Substitutions in a nanobody against the acetolactate synthase small subunit

The starting design was a 117-residue nanobody modelled against the acetolactate synthase small subunit from Coriobacteriia.

Target sequence: MDKVLSVENFTLSIIVANRAGALSRVTGLFSRRGYNIDTLTVSPMVEDVTMSRIIMTSSGDEATRKQIIKQLDKLFDVKEVKLI

Starting design: EVQLVESGGGLVQPGGSLRLSCAASGGDSSLPAVGWFRQAPGKEREFVAAIRTTIDYAAYADSVKGRFTISADNSKNTAYLQMNSLKPEDTAVYYCAKLYPFGRFDWGQGTLVTVSS

Computed backbone of the complex, before any changes:
């Protein structure tokens, strides 16, 4: 592959409202679009007990990464998405 | 199924101190995240403090910052709430809860704290 197409691993921190189905809606975005999920860890947030944090690792080029973040930001349940 | 039992409540004068304990037993009795909540008569249950025991990180409601300290002893599956400089408005039933992602909590039965002269 050309060095112009650079597939890299990346990690997202996703803060979601505590709501049934939130995890399914986040992961469904990846499933519907064929994006890879390498690891996924969920935890409650003690900073705000009404929310939870999802730490997700995935892979893709820069365009894919930006699209994933854009799509996650549009979900009703998602309060914040950050690349870490 | 995990069971949480609070203890240490009682009657105390304003300015006094109490230490609450929350012992987990049965089921998965570990406490990776645990919180304290309280409910005064006629009010909704409100957040007091929570701790992520795996990283020793704690958060507090504004009304108790500087006066209350949450801690945990993972070897005993027990969480604690040290309450100092108590005020009459701290009077409530105090509940501990094991916190899970997405709003699932396992609750204790509560311990009454009364702050009154």
């Amino acid at each position: 592959m050309d060095k112009v197409l650079s597939v890299e691993n990346f990690t997202l921190s996703i803060i979601v409202a505590n709501r049934a189905g939130a995890l399914s809606r986040v992961t469904g975005l990846f499933s519907r679009r064929g994006y890879n999920i390498d690891t996924l860890t969920v935890s409650p947030m003690v900073e705000d007990v009404t929310m939870s944090r999802i730490i997700m690792t995935s892979s893709g080029d820069e365009a894919t990464r930006k699209q994933i973040i854009k799509q996650l930001d549009k979900l009703f349940d998602v309060k914040e998405v950050k690349l870490i | 199924e995990v069971q949480l039992v609070e203890s240490g409540g009682g009657l105390v004068q304003p300015g006094g101190s109490l230490r609450l304990s929350c012992a987990a037993s049965g089921g998965d009795s570990s406490l990776p995240a645990v919180g304290w909540f309280r409910q005064a008569p006629g009010k909704e249950r409100e957040f007091v403090a929570a701790i992520r025991t795996t990283i020793d990180y704690a958060a507090y409601a504004d009304s108790v910052k500087g006066r209350f300290t949450i801690s945990a002893d993972n070897s005993k599956n027990t969480a604690y709430l040290q309450m100092n400089s108590l005020k009459p408005e701290d009077t409530a039933v105090y509940y501990c809860a094991k916190l899970y992602p997405f709003g699932r909590f396992d609750w204790g039965q509560g311990t009454l704290v009364t702050v009154s002269s």

Numbering is sequential along each chain, with no antibody scheme, and residues are the binder's unless marked as the target's. In CDR3, L99 and P101 lay against the target strand V42–P44, while F102 reached a largely hydrophobic patch around target L23 and V42. CDR2 covered the target loop at V46 and E47, and framework residues F37 and F47 rested on target V49. Every structure and outcome here was computed, with nothing measured in a laboratory.

1. A33→W + I51→L + P101→W replaced residues that, respectively, grazed target P44, grazed target V46 and lay along target V42–P44. Carrying these, the binder formed a far weaker predicted interaction than the starting design. No reliable pose emerged, perhaps because two tryptophans crowded the strand.

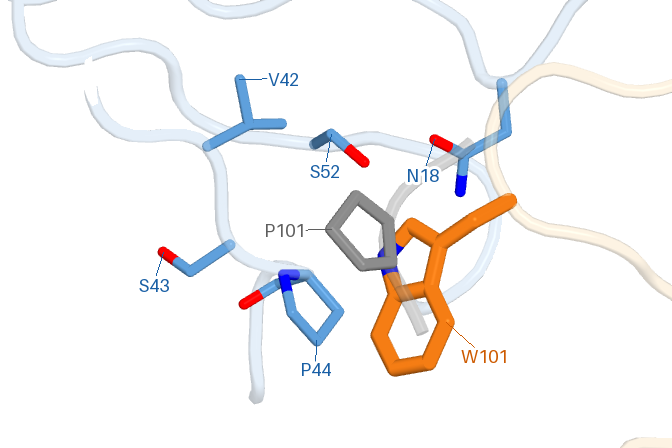
P101→W beside target V42, S43 and P44, with the old side chain gray, the new one orange and target residues blue. Dashes in these pictures mark polar contacts in a single prediction; the text counts only contacts that most of the models share.

2. A33→M + Y100→E + F102→Y changed two residues at the edge of target P44 and the ring contacting target V16, L23, V42, S52 and I54. Predicted binding was severely impaired. The model could not place this candidate confidently; burying a tyrosine hydroxyl among hydrophobic residues was one possible cost.

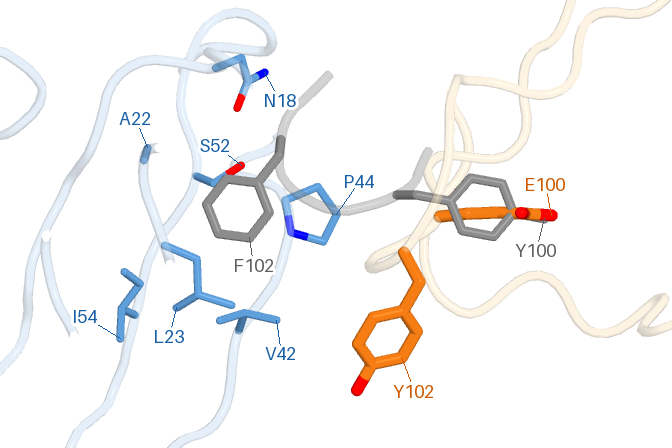
F102→Y and Y100→E, laid onto the earlier pose, near target L23, V42, P44 and I54.

3. A33→N + P101→A altered the light touch on target P44 and the proline along target V42–P44. Relative to the starting design, the pair strengthened the modelled association, giving a new best design so far. A101 kept target V42 and S43, N33 settled against target P44, and R52 gained a hydrogen bond to that proline's backbone. These gains plausibly outweighed losing the ring at 101.

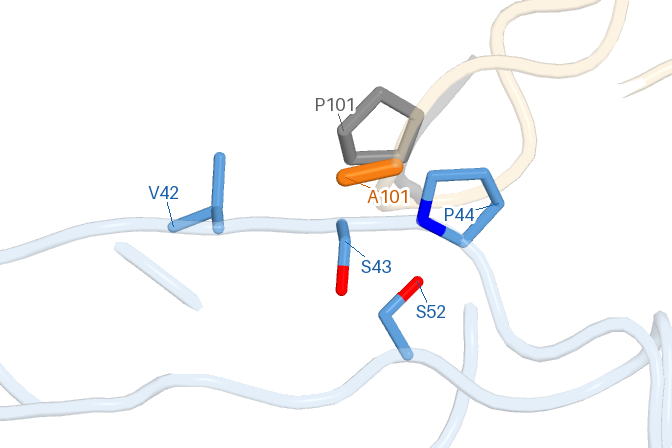
P101→A beside target V42, S43 and P44.

4. A50→G + Y57→K + F102→L changed residues resting on target V46, on target V46 and E47, and in the hydrophobic patch. Recognition of the target was predicted to continue about unaltered, and the candidate was not kept. K57 formed a salt bridge with target E47, possibly offsetting reduced packing on target V46 and the leucine's shorter reach.

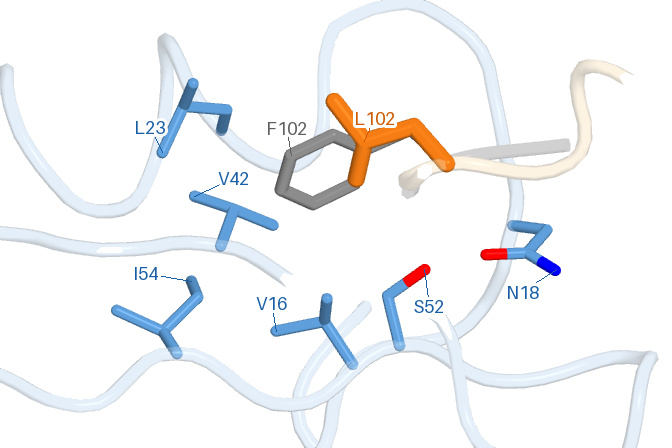
F102→L among target V16, L23, V42 and I54.

5. L99→I + F102→L altered the contacts with target P44 and the hydrophobic patch. With both, the modelled interaction was far weaker than that of the best design so far. No dependable pose remained. Since candidate 4 had tolerated L102, suspicion fell on isoleucine, which branches closer to the backbone than leucine.

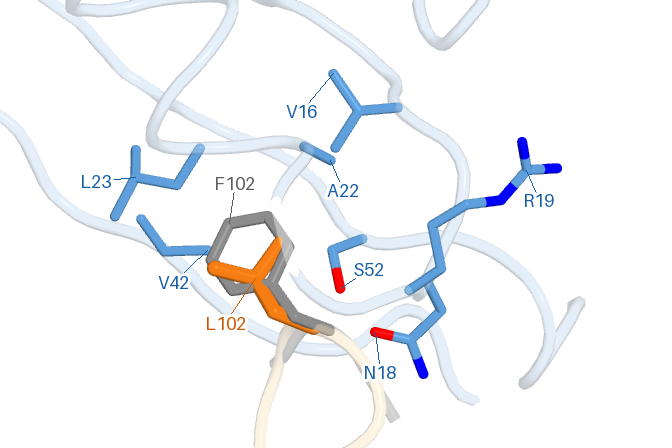
F102→L near target V16, N18, L23 and V42.

6. N33→G + L99→N + A101→F replaced both residues pressing on target P44 and the alanine on target V42 and S43. Computed binding was greatly impaired, and the placement became uncertain. Stripping packing from target P44 while adding bulk next door may have spoiled the fit.

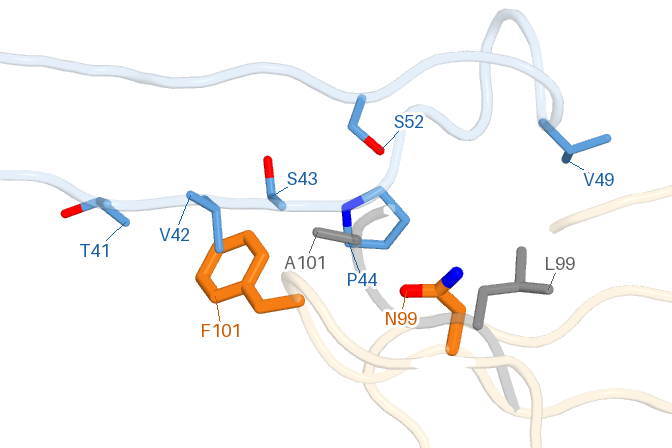
A101→F and L99→N, laid onto the earlier pose, near target V42, S43 and P44.

7. A50→G + L99→Y + F102→D changed the contacts with target V46, target P44 and the hydrophobic patch. Relative to the best design so far, they sharply weakened the predicted association. There was no trustworthy pose to inspect, but a charged aspartate would probably be costly to bury in that patch.

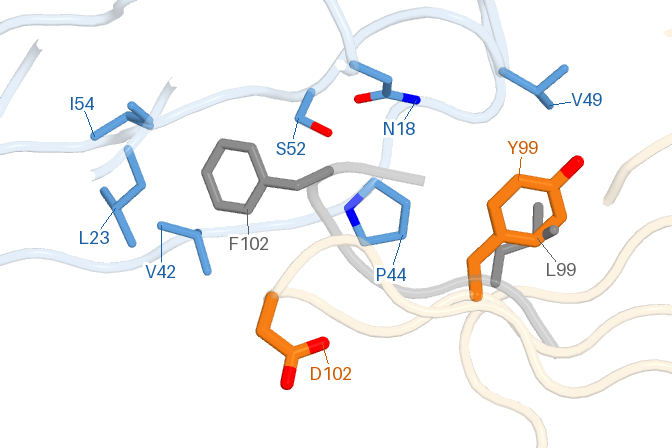
F102→D and L99→Y, laid onto the earlier pose, near target L23, V42, P44 and I54.

8. A50→G + R52→D + F102→L replaced two residues on target V46, including the arginine bonded to target P44, and the ring in the patch. Recognition was predicted to improve, and all three were carried forward. G50 scarcely reached target V46, while D52 lay against it without arginine's hydrogen bond. L102 contacted target L23 and V42 and kept the backbone hydrogen bond to target S52. Candidate 4 shared G50 and L102, which hinted that D52 helped, though the contacts did not explain why.

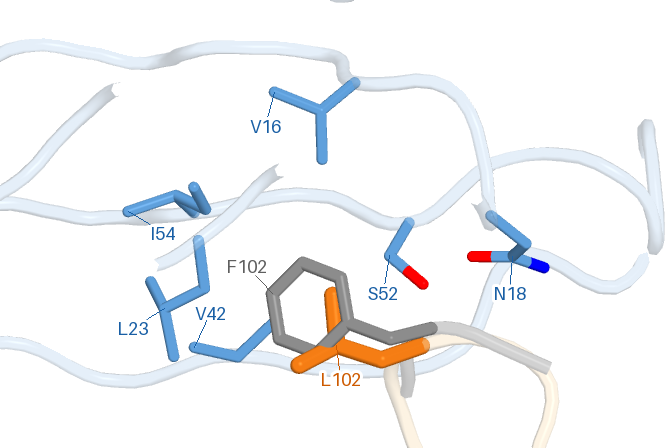
F102→L among target V16, L23, V42 and S52.

9. N33→V + A101→V changed the residues on target P44 and on target V42 and S43. Carrying both valines, the binder formed a much weaker predicted interaction than the best design so far. The contact partners stayed the same and offered no explanation, although a branched side chain at 101 might have strained the loop.

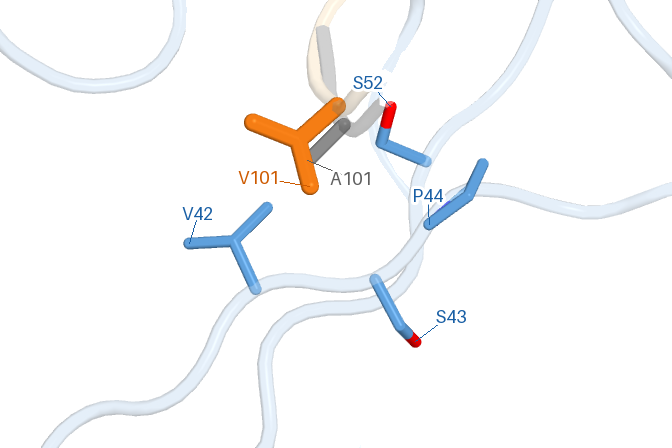
A101→V beside target V42, S43 and P44.

10. Y100→F + A101→R + G103→P replaced a tyrosine skimming target P44, the alanine on the strand and a glycine whose backbone hydrogen-bonded to target N18. Modelled binding was heavily impaired, with no credible pose. Proline lacks a backbone NH and restricts the chain, so it may have disrupted that bond, while arginine may have crowded the strand.

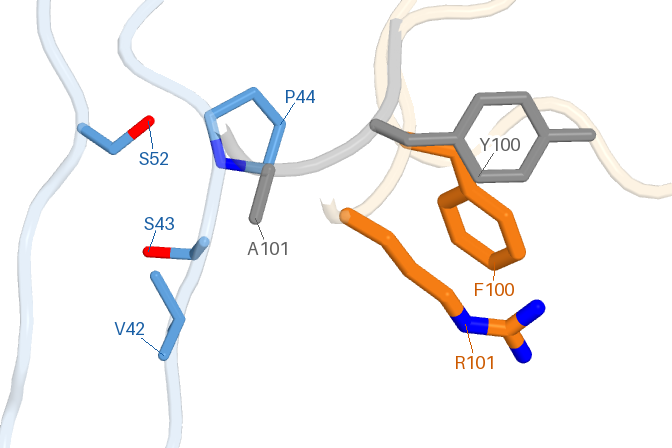
Y100→F and A101→R, laid onto the earlier pose, near target V42, S43 and P44.

11. L99→I + A101→R + L102→Y altered the CDR3 contacts with target V42–P44 and L23. Compared with the best design so far, they weakened the predicted association. I99 and R101 each touched more of the target, but Y102 left the patch for target N18 and lost its backbone bond. The framework also released target V49, suggesting that accommodating the larger residues had disturbed the wider interface.

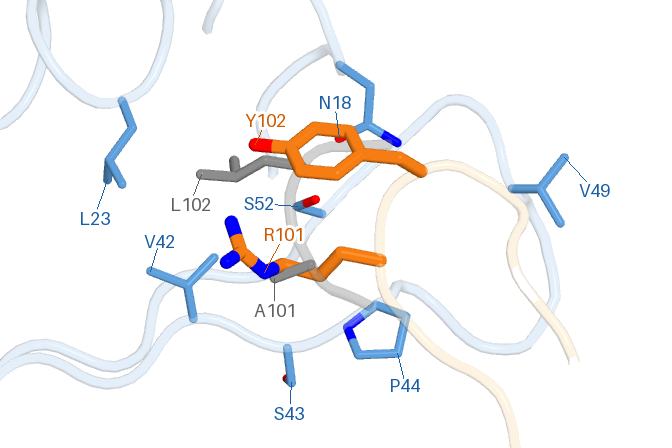
A101→R and L102→Y near target N18, L23, V42 and P44.

12. D52→T + A59→Q + Y100→F changed the aspartate on target V46, an alanine brushing target V46 and E47, and the tyrosine bordering target P44. Recognition was expected to deteriorate. Q59 packed more closely on both loop residues, whereas T52 drew back from target V46 and F100 stayed peripheral. Losing aspartate may have cost more than glutamine supplied.

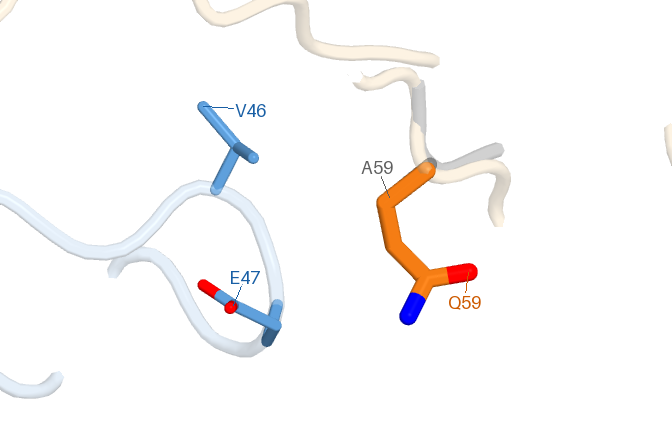
A59→Q beside target V46 and E47.

13. L99→I + A101→V + L102→F changed the residues covering target V42–P44 and L23. The resulting interaction was computed to be far weaker than that of the best design so far. Contacts were retained and even extended, with V101 reaching target P44, so they did not explain the loss. As in candidates 5 and 9, branching near the backbone at 99 or 101 was a plausible liability.

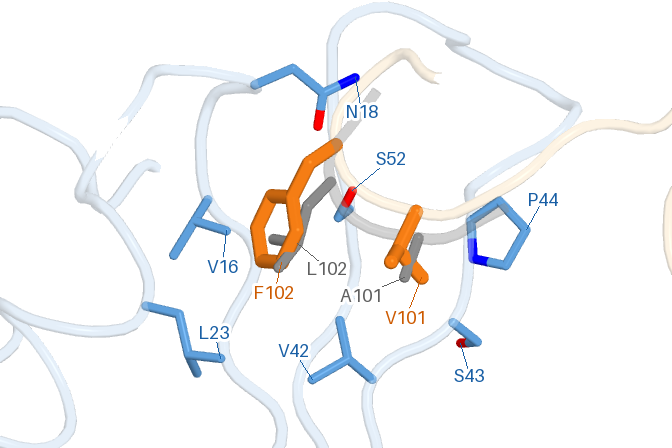
L102→F and A101→V near target L23, V42, P44 and S52.

14. N33→V + Y57→K + A101→P replaced residues on target P44, on target V46 and E47, and on target V42 and S43. Predicted binding was improved, and this became the best design so far. V33 held target P44, K57 formed a salt bridge with target E47, and the restored proline spanned target V42–P44. Charge pairing and a stiffer loop could both have helped, and the result made V101 the likelier cause of the loss in candidate 9.

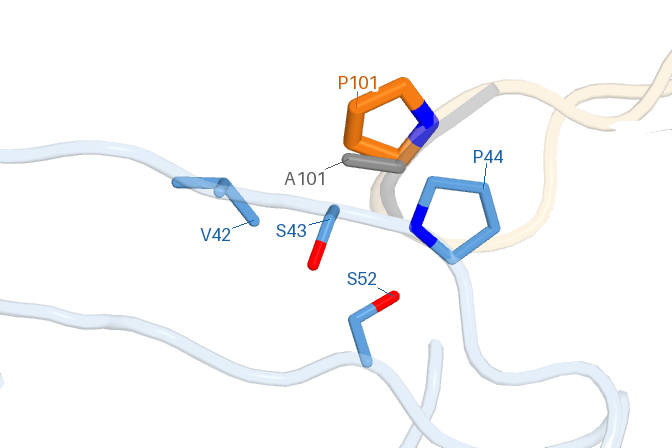
A101→P beside target V42, S43 and P44.

15. D52→S + Y100→R + L102→I changed an aspartate now only grazing target P44 and V46, the tyrosine bordering target P44, and the leucine on target L23 and V42. Against the best design so far, they greatly weakened the modelled association. The serine and arginine made little contact, while I102 traded target L23 for target N18. Isoleucine's shape may have suited the patch poorly, though the charge changes could also have mattered.

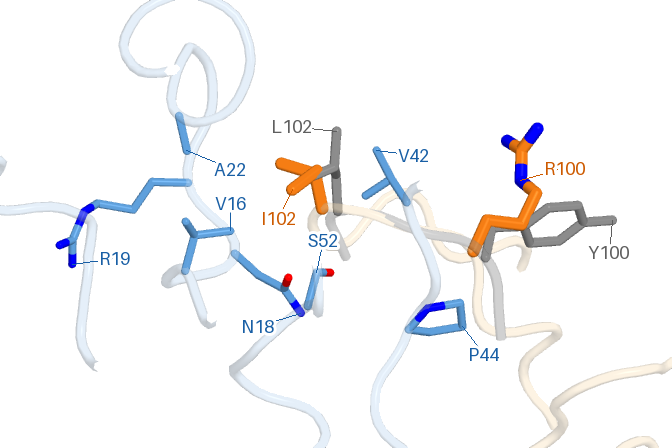
L102→I and Y100→R near target N18, V42, P44 and S52.

16. P101→L + G103→Q replaced the proline on the strand and the glycine bonded to target N18. Recognition was predicted to deteriorate sharply. L101 still covered the strand, but the pose shifted and Q103 met target V49 and T50. The bond to target N18, the K57 salt bridge and the framework contacts with target V49 disappeared, suggesting that proline, glycine or both had maintained the loop's shape.

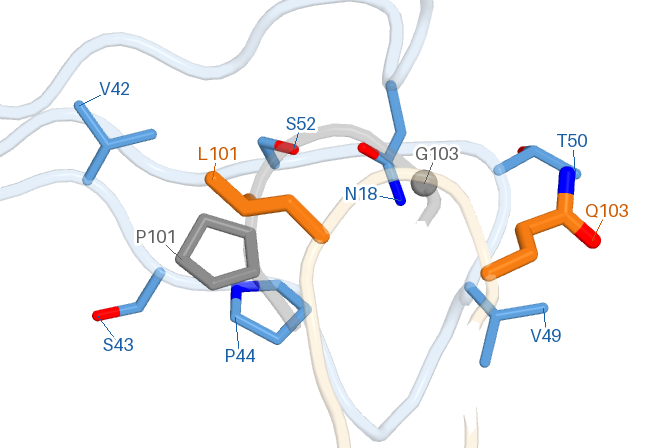
P101→L and G103→Q near target N18, V42, P44, V49 and T50.

Candidate 14 was the overall best, with a confidently modelled interface and far stronger predicted binding than the start. Its net substitutions were A33→V + A50→G + R52→D + Y57→K + F102→L.

Final design: EVQLVESGGGLVQPGGSLRLSCAASGGDSSLPVVGWFRQAPGKEREFVAGIDTTIDKAAYADSVKGRFTISADNSKNTAYLQMNSLKPEDTAVYYCAKLYPLGRFDWGQGTLVTVSS

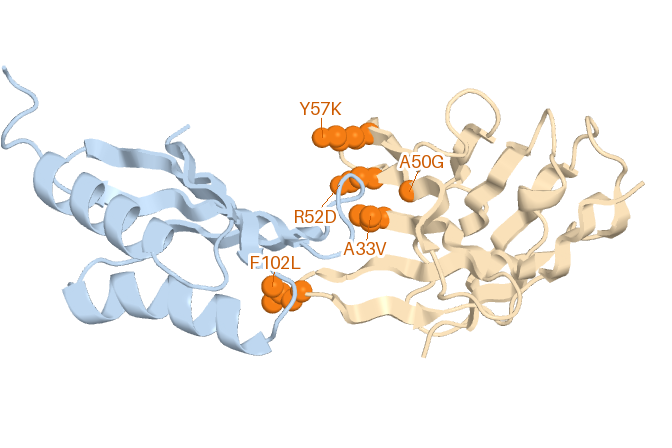
The final complex, with the target pale blue, the binder pale orange and side chains that differ from the start as orange spheres.

For this target, the predictions favored a closely fitted CDR3: leucine at 99 on target P44, compact proline or alanine at 101 along the strand, leucine or phenylalanine at 102 against target L23 and V42, and glycine at 103, with backbone hydrogen bonds to target S52 and N18. Around it, they favored valine or asparagine at 33 on target P44, aromatic F37 and F47 on target V49, and lysine at 57 opposite target E47. G50 and D52 accompanied the best designs despite making little contact.

The predictions disfavored candidates with bulky or branched residues at 101, any tested replacement of L99 or G103, or tyrosine, aspartate or isoleucine at 102. Because substitutions always came in groups, each preference remains an inference. Extra contacts often accompanied weaker predicted binding, so the shape of CDR3 appeared to matter more than how much it touched.